Mutating an antibody against SH3 domain binding glutamate rich protein like 2

A phenylalanine on one of the target's helices sits amid the side chains of a designed antibody Fv. The target is SH3 domain binding glutamate rich protein like 2 from jawed vertebrates, possibly just one domain of it.

Target: MVIRVFIASSSASVAIKKRQQDVVRFLEANRIEFEEVDITMSEEKRQWMYKNIPEDRQPAQGNPLPPQIFSDDRYCGVSSCCGCHWMIY

Starting binder: VH: EVQLLESGGGLVQPGGSLRLSCAASGFTFSEYIMNWVRQAPGKGLEWVSSIWSYENTAYYADSLKGRFTISRDNSKNTLYLQMNSLRAEDTAVYYCARDDRLAFDIWGQGTLVTVSS VL: QSVLTQPPSASGTPGQRVTISCTGTSSNTGAGLLISWYQQLPGTAPKLLIYGNNKRASGVPNRFSGSKSGTSASLAISGLRSEDFADYYCGTFDFSEMRTVFGGGTRLEIK

That phenylalanine is F26. Numbering is sequential along each chain; binder residues are marked VH or VL, and unmarked ones belong to the target. All structures and changes in binding here are computed, and none has been checked by measurement.

VH R101 and L102, in CDR-H3, hydrogen-bond to N30 through their backbones, and the leucine lies against F26, N30 and I32. What is the expected outcome of VH R101I with L102Q? Probably much weaker binding. The mutant has no reliable placement, and the two mutations cannot be judged separately here.

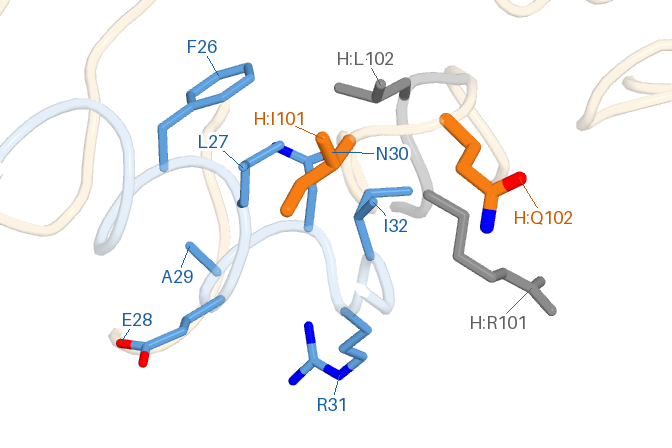
VH R101I and L102Q on the earlier pose near F26, N30 and I32, with old side chains gray, new ones orange and target residues blue. Dashes in these pictures mark polar contacts in a single prediction; a bond that most other predictions lack is treated as absent in the text.

VL F95, in CDR-L3, rests on F26, L27, I69 and C76. Would VL F95L tighten or loosen the grip? Loosen it greatly, by prediction. No dependable pose emerges; leucine is hydrophobic too, but may be too small for this patch.

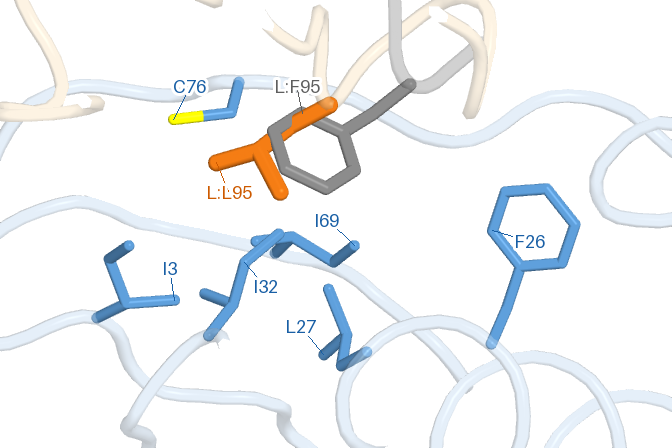
VL F95L with F26, L27, I69 and C76.

Would you expect VL F95M, a flexible chain on the same patch, to help engagement? No, it should hinder it severely. The binding mode is uncertain, and methionine probably cannot replace the ring's broad, rigid face.

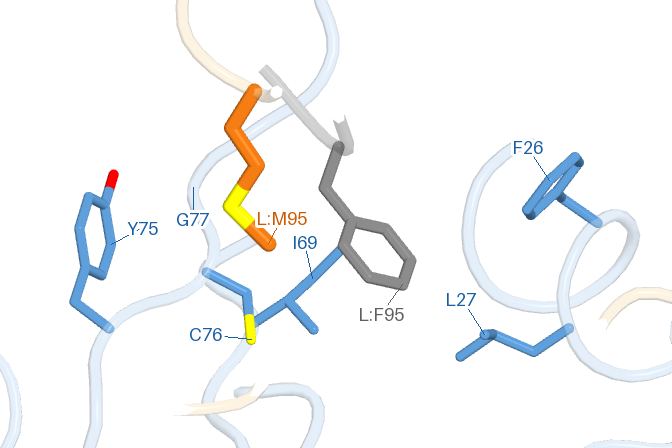
VL F95M on the earlier pose, near F26, L27 and I69.

VH Y59, in CDR-H2, makes no lasting contact, while VH L102 touches F26, N30 and I32. True or false: VH Y59E with L102Y would favor binding? False; the pair is predicted to disfavor it strongly. The model finds no convincing complex. Tyrosine may crowd the leucine's space, though the glutamate could also contribute.

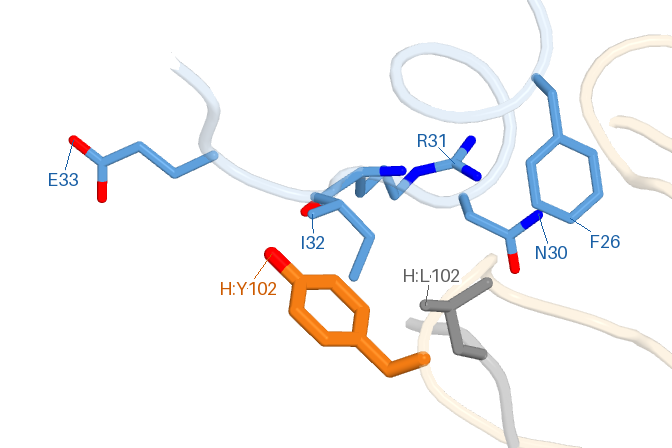
VH L102Y on the earlier pose, near F26, N30 and I32.

VL S96, in CDR-L3, hydrogen-bonds to R57. Can VL S96Y be regarded as beneficial? No, it looks inconsequential in the prediction. Tyrosine leaves R57 to lie against S79 and bond to it through the backbone. VL L33 reaches C76, but VL F95 loses C76, VL M98 loses F26 and VH Y54 loses its bond to R25, so the changes may cancel.

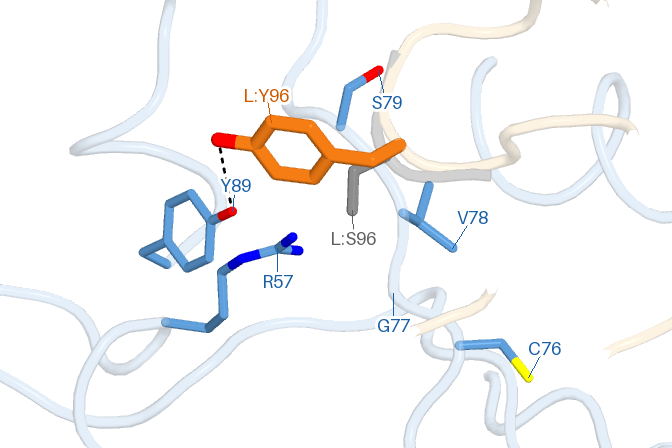
VL S96Y with R57 and S79.

VH N56, in CDR-H2, has no steady partner. Which is predicted to bind more tightly, VH N56H or the best design so far? Neither; they look equivalent. Histidine finds no partner either, and the VH Y54 bond to R25 lapses at no evident cost.

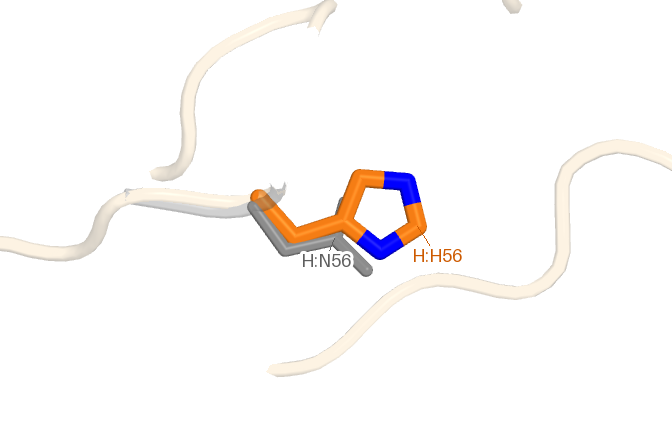
VH N56H, with no target residue close enough to draw.

What is the expected outcome of VH L102Q alone, at the leucine touching F26, N30 and I32? Probably greatly diminished binding. No trustworthy pose remains, so this mutation suffices without VH R101I. A polar amide likely suits the greasy F26 and I32 poorly.

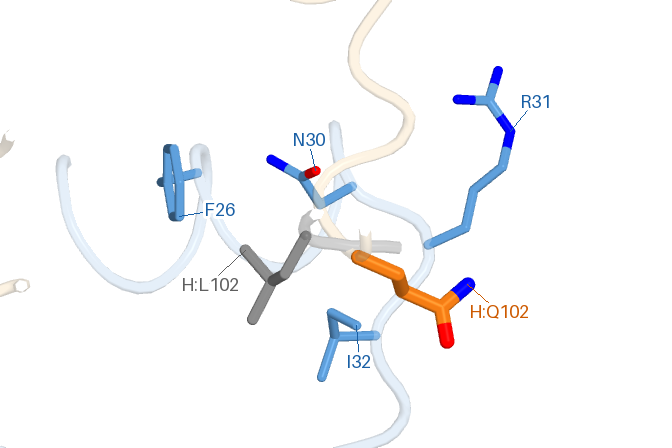
VH L102Q on the earlier pose, near F26, N30 and I32.

Would VH N56G, removing that noncontacting side chain, tighten or loosen the grip? Neither, the model suggests. Glycine also stays clear of the target, and the VH Y54 bond to R25 again seems dispensable.

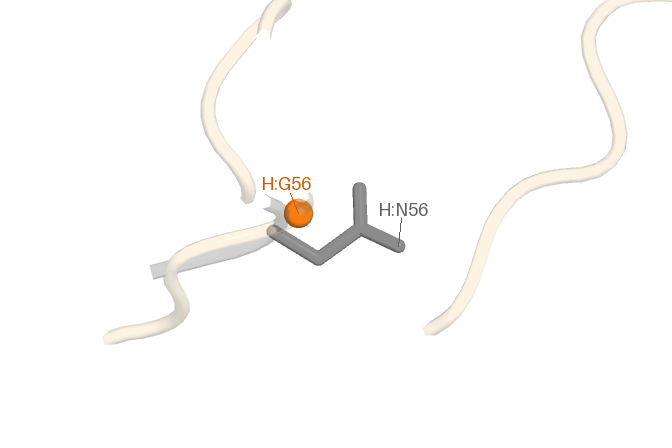
VH N56G, with no target residue within drawing range.

VL M98, in CDR-L3, leans on F26. Would you expect VL M98D to help engagement? No, it should hinder it badly. The complex cannot be placed with confidence, perhaps because a short, charged side chain is costly to bury against an aromatic ring.

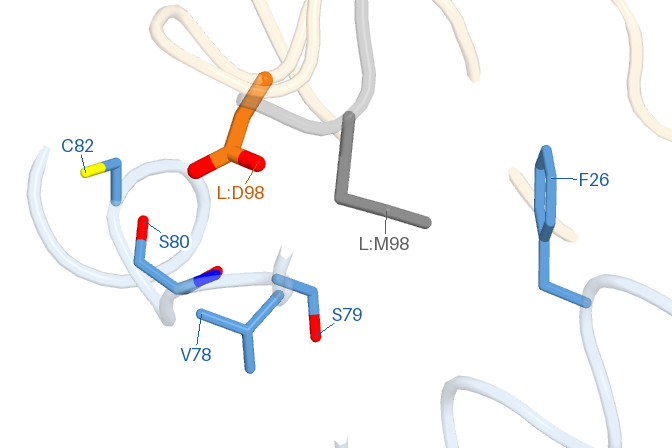
VL M98D on the earlier pose, near F26, V78 and S80.

VL N28, in CDR-L1, makes no regular contact. True or false: VL N28Q would favor binding? False; predicted binding is about the same. The longer amide meets R57 and hydrogen-bonds to it as the pose shifts. Why this brings no gain is unclear.

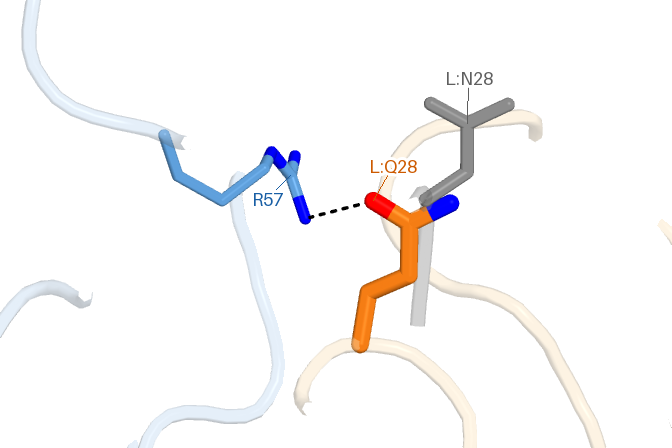
VL N28Q with R57, the old binder laid onto the new pose.

Can VL S96N, at the serine bonded to R57, be regarded as beneficial? Yes, it is predicted to be. Asparagine keeps that bond, nestles against R57 and bonds to the V78 backbone, plausibly because an amide can both donate and accept. VL L33 meets R74 and C76, while VH Y54 lets go of its R25 bond. This becomes the best design so far.

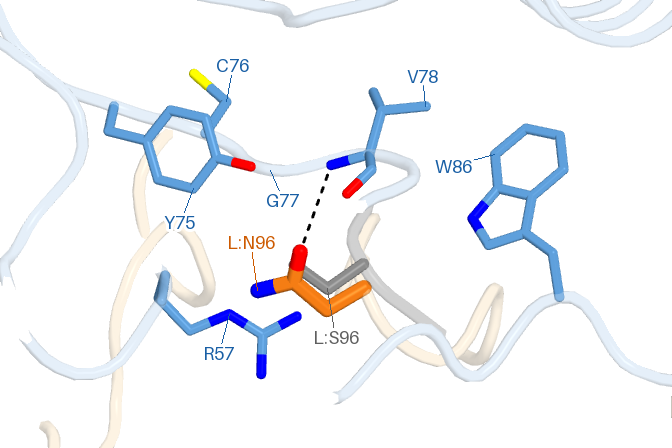
VL S96N with R57 and V78.

Which should bind more tightly, the best design so far with its ring on F26, L27, I69 and C76, or the VL F95V mutant? The best design so far, by a wide predicted margin. The mutant has no settled pose; valine is presumably too short to span the patch.

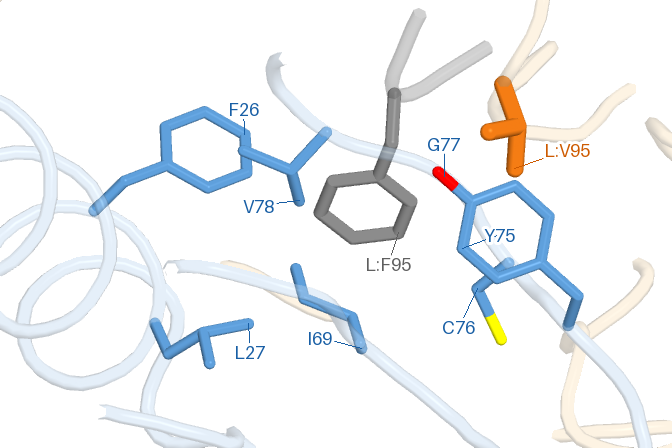
VL F95V on the earlier pose, near F26, L27 and I69.

VH R101 holds N30 by its backbone, and VL F93, in CDR-L3, touches F26. What is the expected outcome of VH R101K with VL F93I? Probably improved binding. Lysine keeps a backbone bond to N30, lies along R31 and bonds to its backbone, while isoleucine still touches F26. VH E31 gains a bond to R31; VL L33 leaves R74, and VL K68 no longer sits near that like charge. A closer fit at R31 may help, but neither mutation can take sole credit. Both are carried forward.

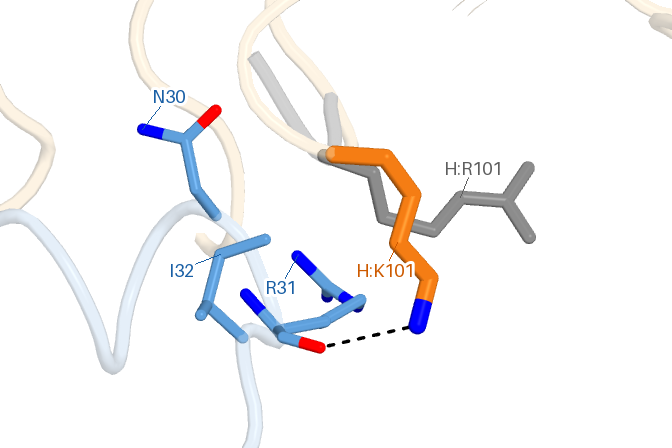
VH R101K with N30, R31 and I32.

VL N96 now bonds to R19, R57, V78 and S79, and VH L102 still touches F26, N30 and I32. Would VH L102R with VL N96D tighten or loosen the grip? Loosen it sharply, in the prediction. No credible pose is found. Arginine may clash with the hydrophobic site, and aspartate cannot donate side-chain hydrogen bonds, but their effects are not separated.

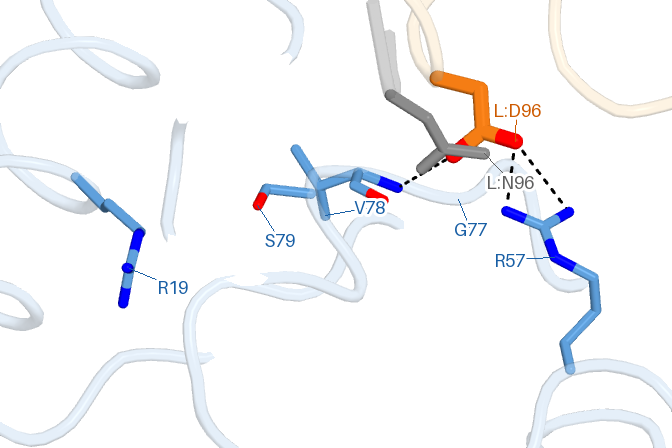
VL N96D with R19, R57, V78 and S79.

Would you expect VL F95L, replacing the ring on F26, L27, I69 and C76, to help in this newer background? No, it should hinder engagement greatly. Leucine touches F26 and I69 but misses L27 and C76, and VH K101 no longer lies along R31. The patch appears underfilled.

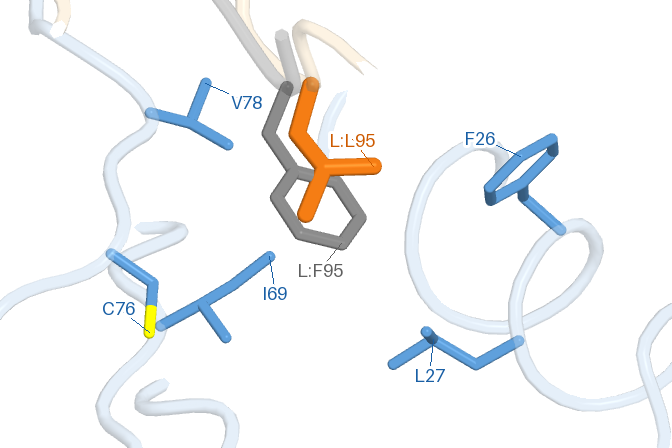
VL F95L with F26, L27, I69 and C76.

VL M98 now touches V23 as well as F26. True or false: VL M98F would favor binding? True, according to the model. The ring keeps both and extends to D22, probably covering more of the helix. VH L102 gains L27, and VL F95 takes up V78 as VL N96 releases it. This mutation is kept.

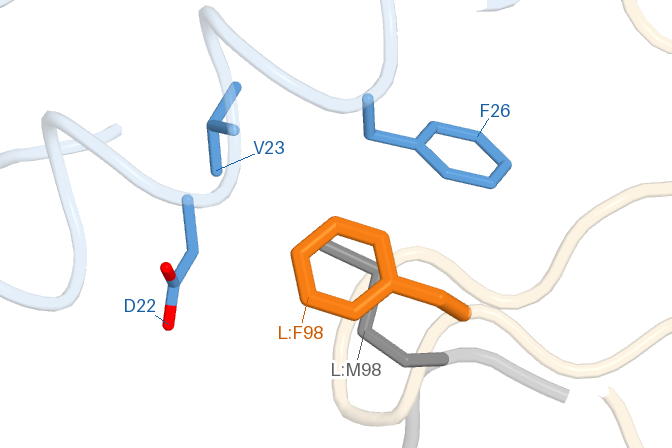
VL M98F with D22, V23 and F26.

VL A31, in CDR-L1, rests against R74. Can VL A31S be regarded as beneficial? No, it is predicted to make little difference. Serine only grazes R74 and Y75, and VH L102 loses L27. The hydroxyl seems to find nothing useful, so alanine stays.

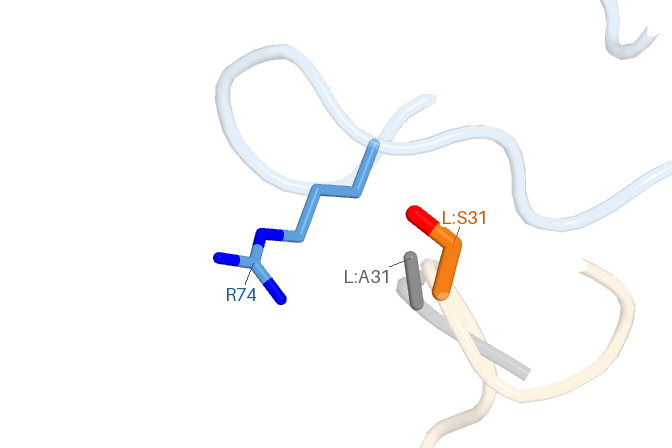
VL A31S with R74.

The best design overall carries VH R101K and VL F93I, S96N and M98F, and is predicted to bind far better than the start, with a confidently modelled interface.

Final binder: VH: EVQLLESGGGLVQPGGSLRLSCAASGFTFSEYIMNWVRQAPGKGLEWVSSIWSYENTAYYADSLKGRFTISRDNSKNTLYLQMNSLRAEDTAVYYCARDDKLAFDIWGQGTLVTVSS VL: QSVLTQPPSASGTPGQRVTISCTGTSSNTGAGLLISWYQQLPGTAPKLLIYGNNKRASGVPNRFSGSKSGTSASLAISGLRSEDFADYYCGTIDFNEFRTVFGGGTRLEIK

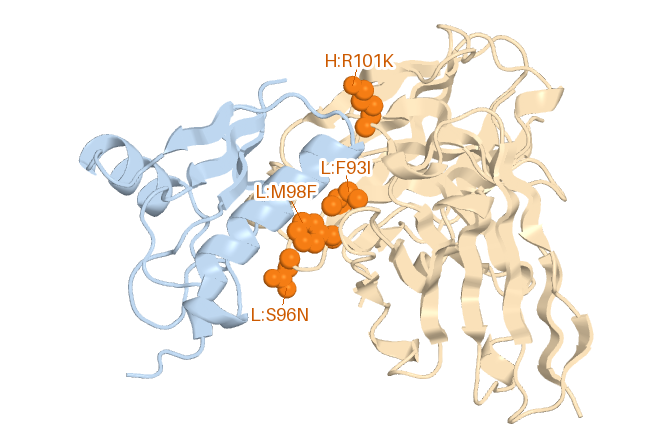
The final complex, target pale blue and binder pale orange, with side chains that differ from the start as orange spheres.

The predictions favor hydrophobic cover around F26: phenylalanine at VL 95 reaching L27, I69 and C76, phenylalanine at VL 98 along D22 and V23, and leucine at VH 102 between F26 and I32. Beside this core they favor asparagine at VL 96, finally bonded to R19 and S80, and lysine at VH 101 by N30 and R31, tested only together with isoleucine at VL 93. VH E31 keeps its salt bridge to R31, though it is never varied. Avoid nonaromatic replacements at VL 95, polar or charged ones at VH 102, and aspartate at VL 98. The mutations tried at VH 56, VL 28 and VL 31 offer no predicted gain.